Engineer: The target is a HutD-family protein from Alphaproteobacteria, possibly a single domain of it: MKILRASDYKRMPWKNGGGETVEIAVFPAGASIEDFDWRISTATVASDGPFSIFPGVDRTLSILSGAGIELTIDTSEPLILDLDSEPYPFPSDKPVLARLVNGVVTDLNVMTRRSRFSHRVSRQPAPFLLSPSASLRFVLATGNHTIAFGSEAAELGPLDCLALEGEATSDLVISGGTGVFLIELDPDGGDNLR

The starting minibinder is: GKAEELAALERFIEEHSPSPEAAREFKRQMRLTFRVLIRQIRLLREKFLREPGKVTEADLEKKRRLFHKVRDDFIARVRAAAAKAAADAQ

Structure prediction before any mutation:
Amino acid sequence: MKILRASDYKRMPWKNGGGETVEIAVFPAGASIEDFDWRISTATVASDGPFSIFPGVDRTLSILSGAGIELTIDTSEPLILDLDSEPYPFPSDKPVLARLVNGVVTDLNVMTRRSRFSHRVSRQPAPFLLSPSASLRFVLATGNHTIAFGSEAAELGPLDCLALEGEATSDLVISGGTGVFLIELDPDGGDNLR
Amino acid sequence: GKAEELAALERFIEEHSPSPEAAREFKRQMRLTFRVLIRQIRLLREKFLREPGKVTEADLEKKRRLFHKVRDDFIARVRAAAAKAAADAQ
């Protein structure tokens, strides 16, 4: 079990000044935007515009702050994601236009290369009991939380992330705030061609 | 003690949940969560006795306060569910 501190994340301001991406975790370590198997990041979006297209990538987007974002995926009807929306999965290899509902938005992005990984993102209310699992898992803090595990306890602040690398020996109890995001990653590839 | 506090929490869940189904699910989650937490407190207390100086009285108290923080989280969650159900009915 490892705690990733928000103060340590790699920050990447956009060239156009319209926002910033913050990388929480990536696999393989040091992978670029073109060759990751999976990537967990947040973004601050300060202007309308298109999303980048990622061939063969599935993405789940969740709103962390702000009034929300309107997405037009390909030519479909617009949909609005906001703080009350569930994490929203969509393929990242289609054109997506984003419009801010009202002012700056921060969001959580979980991306997996469809041939190598799949993922699920869910909101989990406090208190949250997290049992051992074979899946690779991350817990993203939205506020201040206490984690109880074995004979120990630890604290998470906003945007800190708990990384569960392999099966833990005991259950975790996570308390505080209104809840957390659970991110689960599996190397099933999502491959339907074999 | 802990047993009396958990019985009070069960009564609160029964009285304030928005439906019988919600009450059953809240009680199930409460029982599982507190079983884990009480086990963790017991393990810490055993380590305190076995390895003096490795675990302090402050460590034990910190873990016991977590018991109450988790109880308060459940109370807040039940109240939020009841408020949402009331709003949806309007």

Analyst: All the structures and effects discussed here come from computational prediction, not measurement, and real binding may differ.

Engineer: What does K63T do, on the binder's third helix?

Analyst: It is predicted to improve binding. K63 hydrogen-bonds to the backbone of target G150 and E152, whereas the shorter threonine only grazes target A153. Binder T33 also loses contact with target V173, and binder Q40 with target F149. These losses don't explain the gain, though a long, flexible lysine may be costly to hold in place here. K63T becomes the running best.

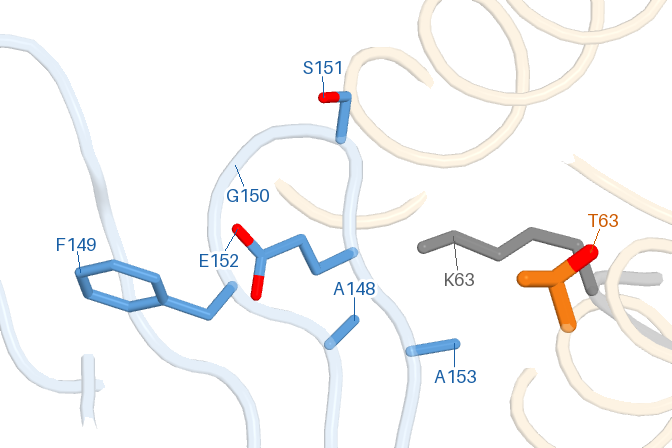
K63T near target residues A148 to A153, with the old side chain gray, the new one orange and the target's residues blue. Throughout, dashed lines are the polar contacts of just the one model drawn; a bond that most other predictions lack is treated as absent in the text.

Engineer: What about D73Y, further along that helix?

Analyst: The predicted loss is large. D73 rests against target loop residues A126 and P127 and hydrogen-bonds to the backbone of G176. With tyrosine, the binder finds no reliable placement. A bulky, neutral ring is probably a poor substitute for a small carboxylate beside that backbone.

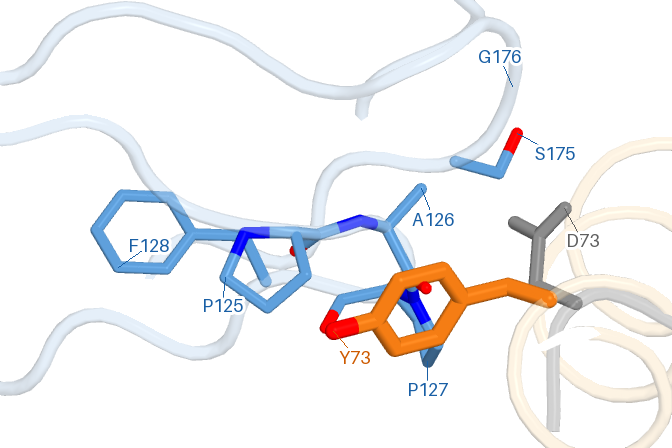
D73Y laid onto the earlier design's pose, with target P125 to F128, S175 and G176.

Engineer: And D73S at the same position?

Analyst: That is predicted to be strongly deleterious too, again with no dependable binding arrangement. Serine is small, so bulk alone cannot account for both results. It may be too short to reach target G176, and it lacks aspartate's charge. D73 stays for now.

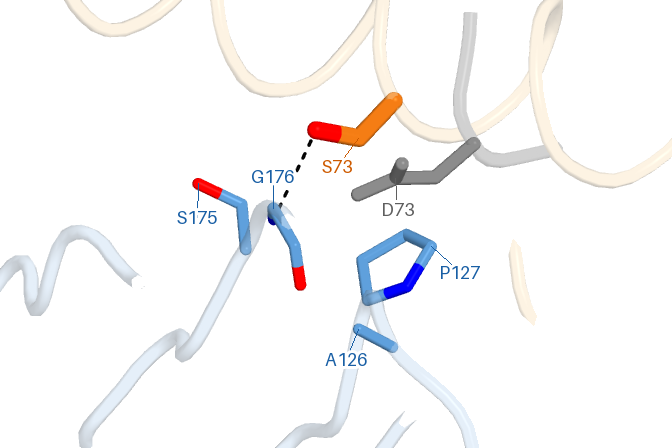
D73S with target A126, P127, S175 and G176.

Engineer: How does F74L fare next door?

Analyst: The modelled interaction gets much weaker. Binder F74 lies against target P127, and with leucine the complex has no convincing geometry. Aromatic faces pair well with proline rings, so a branched aliphatic side chain may be hydrophobic enough but the wrong shape. The mutation is dropped.

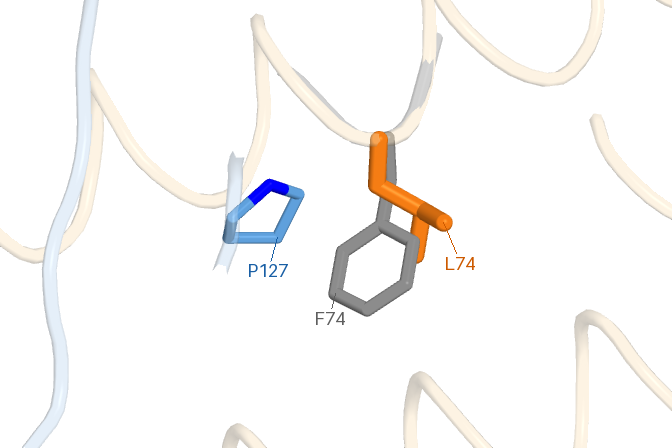
F74L laid onto the earlier design's pose, with target P127.

Engineer: What happens with D73E?

Analyst: It brings a large predicted gain. Glutamate keeps aspartate's contacts with target A126 and P127 and its hydrogen bond to the G176 backbone, and it also packs against and hydrogen-bonds to S175. The extra methylene seems to give the same charged group a better reach.

Other contacts shift as well. Binder T33 and L37 now meet target V173, and binder Q40 gains a hydrogen bond to the target's backbone at G150 while losing the one at D171. Binder V36 leaves target L129, and binder L66 leaves target A148. The running best is now K63T/D73E.

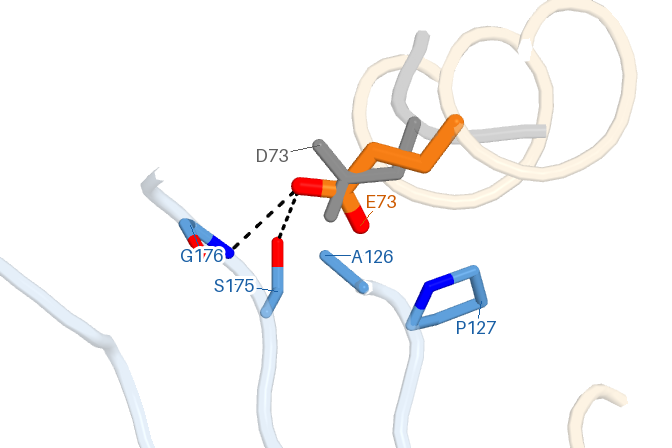
D73E with target A126, P127, S175 and G176.

Engineer: On the second helix, what does Q40M do?

Analyst: It is predicted to impair binding severely. Q40 lies against target A148 and G150 and hydrogen-bonds to the backbone of G150 and E152. With methionine the binder docks differently, and residue 40 ends up against target L136 and P187. Methionine has similar length but no amide, which suggests that glutamine's hydrogen bonds help locate the helix. Q40 is kept.

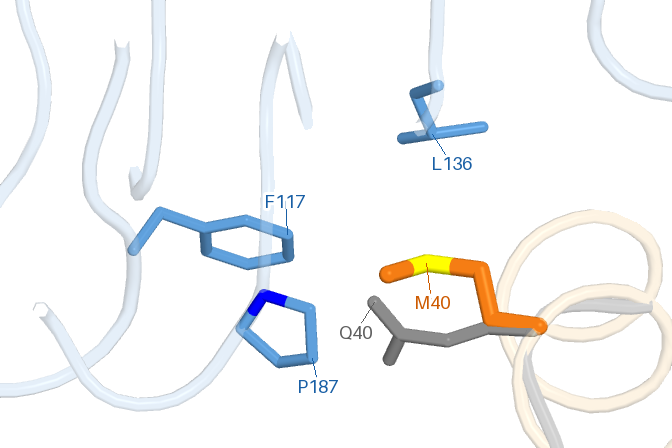
Q40M with the old binder laid onto the new pose, showing target F117, L136 and P187.

Engineer: How about F74Y?

Analyst: The modelled interaction gets weaker, though less drastically than with leucine. Tyrosine sits against target P127 just as phenylalanine does, so the contacts don't explain the drop. Perhaps the ring preserves the fit while the hydroxyl adds a polar group with no good partner. Phenylalanine stays.

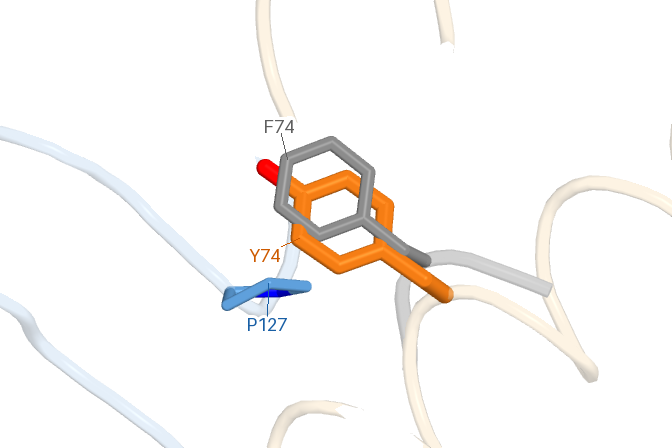
F74Y with target P127.

Engineer: What is the effect of V70A, a helical turn earlier?

Analyst: A large loss is predicted. Binder V70 also touches target P127, and the alanine mutant has no well-defined position on the target. Removing valine's methyl groups probably leaves a gap beside the proline, so V70 is retained.

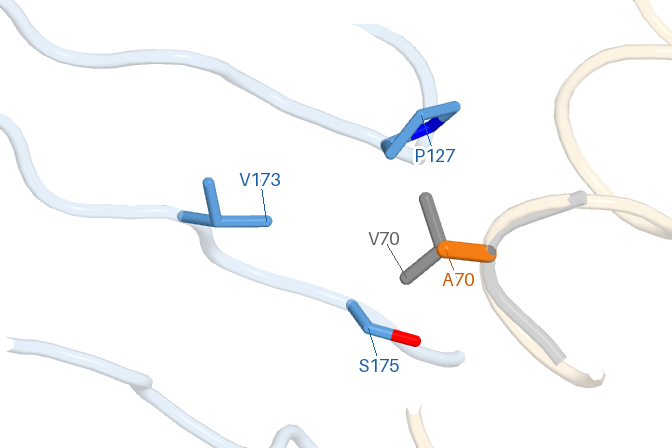
V70A laid onto the earlier design's pose, with target P127, V173 and S175.

Engineer: And Q40I?

Analyst: This mutant is predicted to bind far more weakly. Isoleucine cannot make glutamine's hydrogen bonds to the backbone of target G150 and E152, and the binder adopts another pose, with residue 40 against target L136 and P187. A flexible and a branched hydrophobic residue give the same result, which points to the missing amide more than to shape. The running best is unchanged.

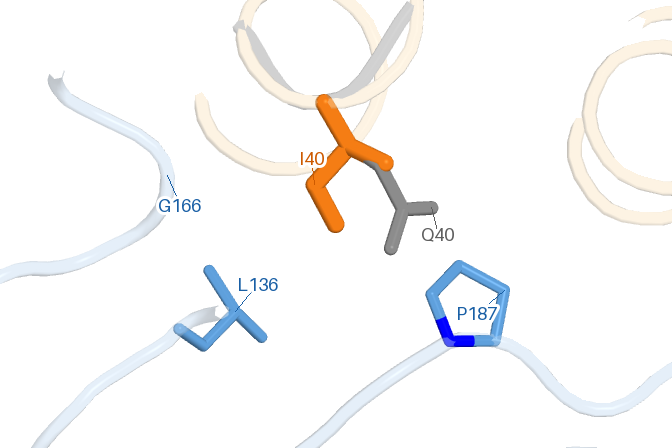
Q40I with the old binder laid onto the new pose, showing target L136, G166 and P187.

Engineer: What does R39P do, beside it on the second helix?

Analyst: It is predicted to be highly deleterious. Binder R39 only brushes target G150, yet the proline mutant has no trustworthy docking position. So slight a contact hardly accounts for that. More likely proline, which lacks a backbone NH, distorts the helix carrying V36 and Q40. Arginine stays.

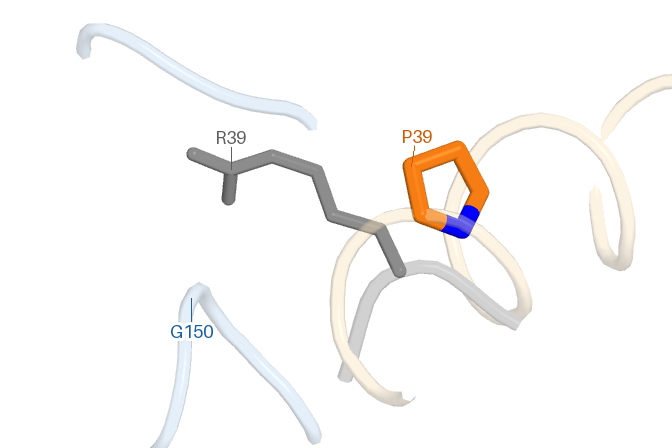
R39P with target G150.

Engineer: What about L37F on the same helix?

Analyst: That is a predicted loss. Leucine touches target V173, while phenylalanine touches both V173 and A148, and binder V70 now reaches V173 as well. The added contacts don't explain the outcome. The larger ring may fit awkwardly between the helices and the target's strands, and it is not carried forward.

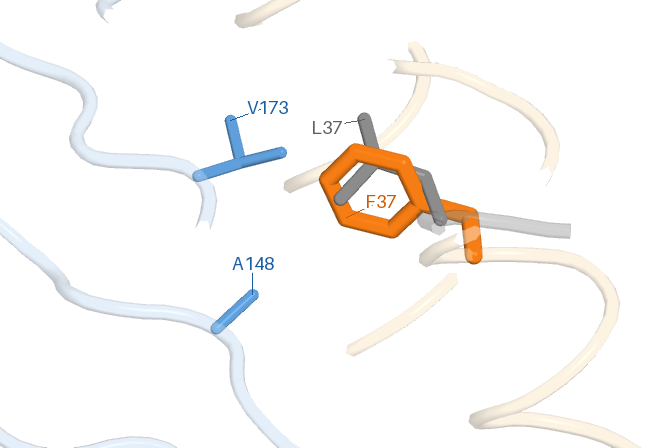
L37F with target A148 and V173.

Engineer: How does T63F compare?

Analyst: It is predicted to be beneficial. Threonine has no consistent contact with the target, whereas phenylalanine spreads over target A148, S151, E152 and A153. A broad, fairly rigid ring plausibly covers this patch better than either a short threonine or a flexible lysine.

On the second helix, binder V36 regains target L129, and binder R39 forms a salt bridge with target D171. Binder Q40 gains a hydrogen bond to the target's backbone at A148 and loses the one at G150. Binder L32 and L37 lose their contacts with target L129 and V173, respectively. F63 joins E73 in the running best.

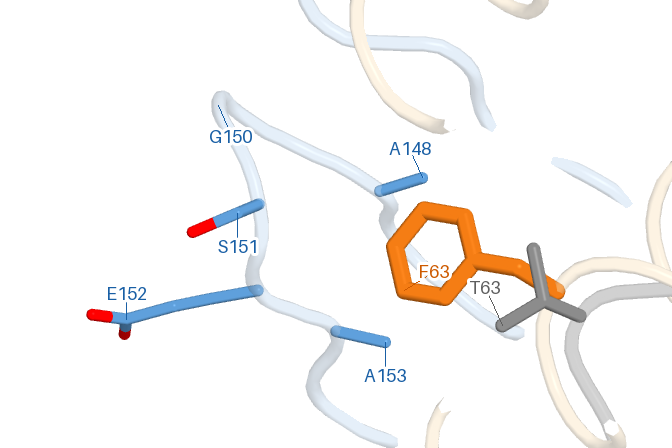
T63F with target A148 and G150 to A153.

Engineer: What happens with E73F?

Analyst: The modelled interaction weakens sharply. Glutamate lies against target A126, P127 and S175 and hydrogen-bonds to S175 and the G176 backbone. The phenylalanine side chain can make neither bond, and the binder no longer settles into a credible pose. Together with the tyrosine and serine results, this suggests that the site prefers a carboxylate. E73 stays.

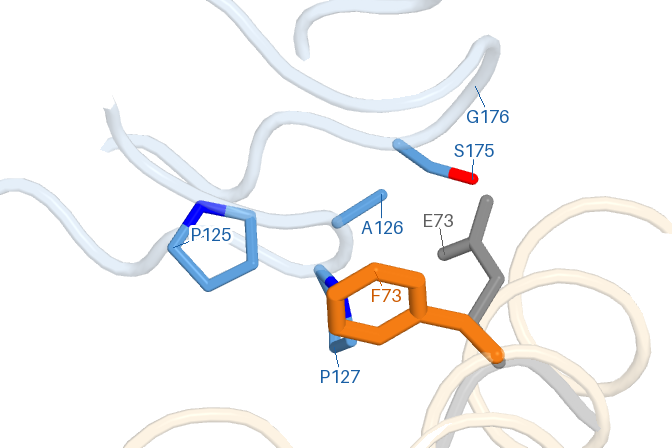
E73F laid onto the earlier design's pose, with target P125 to P127, S175 and G176.

Engineer: And L44Y, on the second helix?

Analyst: It is predicted to impair binding greatly. Leucine and tyrosine both touch target S151, so the visible changes lie elsewhere. Binder L37 picks up target V173 and binder Q40 picks up target F149, but binder R39 loses its salt bridge to target D171 and binder F63 comes away from target A148. The larger ring may nudge the helices out of their preferred seating. L44 is kept.

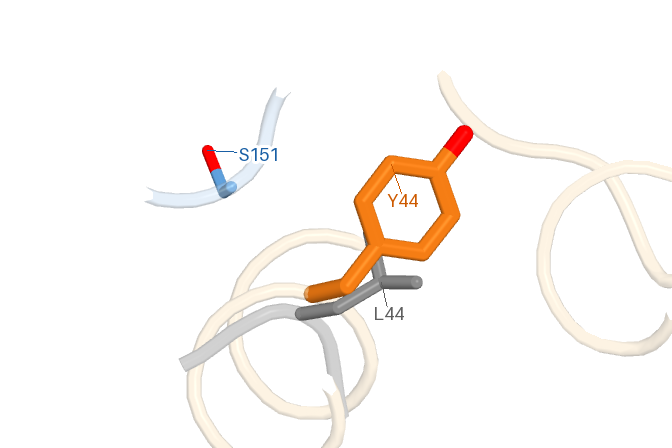
L44Y with target S151.

Engineer: What does V36D do?

Analyst: The prediction is a large loss. Binder V36 nestles against target L129, D171 and V173, and with aspartate no reliable complex emerges. The mutation would put a negative charge against hydrophobic side chains and next to the target's own aspartate, so burial of that charge and repulsion are both likely costs. Valine stays.

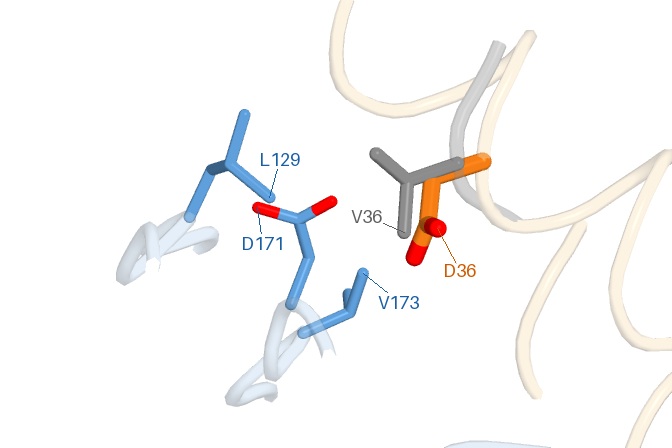
V36D laid onto the earlier design's pose, with target L129, D171 and V173.

Engineer: Which design is the best overall?

Analyst: It is K63F/D73E relative to the start, with position 63 reached by way of threonine. It is predicted to bind far better than the starting design, and its interface is modelled with confidence. Its sequence is: GKAEELAALERFIEEHSPSPEAAREFKRQMRLTFRVLIRQIRLLREKFLREPGKVTEADLEKFRRLFHKVRDEFIARVRAAAAKAAADAQ

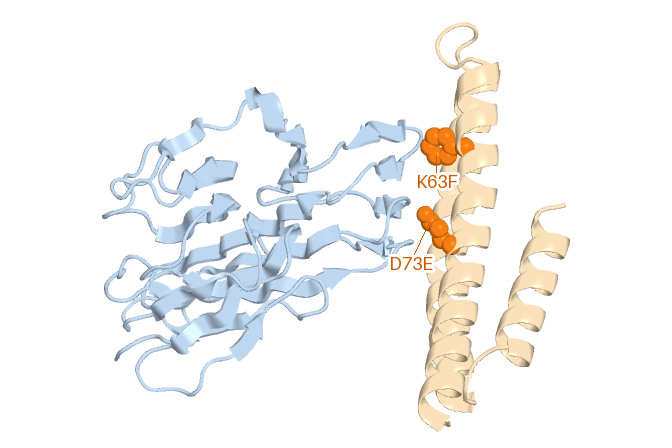
The whole final complex, with the target pale blue, the binder pale orange and the side chains that differ from the start as orange spheres.

Engineer: What does this target want from a binder?

Analyst: On the binder's third helix, the predictions favor hydrophobic cover for target P127, from valine at 70 and phenylalanine at 74. Position 73 does best with a carboxylate, especially glutamate, which hydrogen-bonds to both target S175 and the G176 backbone. At 63, phenylalanine is preferred over the patch around target A148 and S151 to A153.

On the second helix, they favor a small hydrophobic residue at 36 against target L129 and V173, and glutamine at 40 to hydrogen-bond to the target's backbone. Arginine at 39 can pair with target D171, and leucine suits 37 and 44 better than the aromatic residues tried there.

They disfavor a negative charge at 36, proline at 39, hydrophobic replacements at 40, alanine at 70, serine or aromatic rings at 73, and leucine or tyrosine at 74. Added bulk is predicted to help at 63, where threonine leaves the target's surface uncovered, but to hurt at 37 and 44, where leucine is already in contact.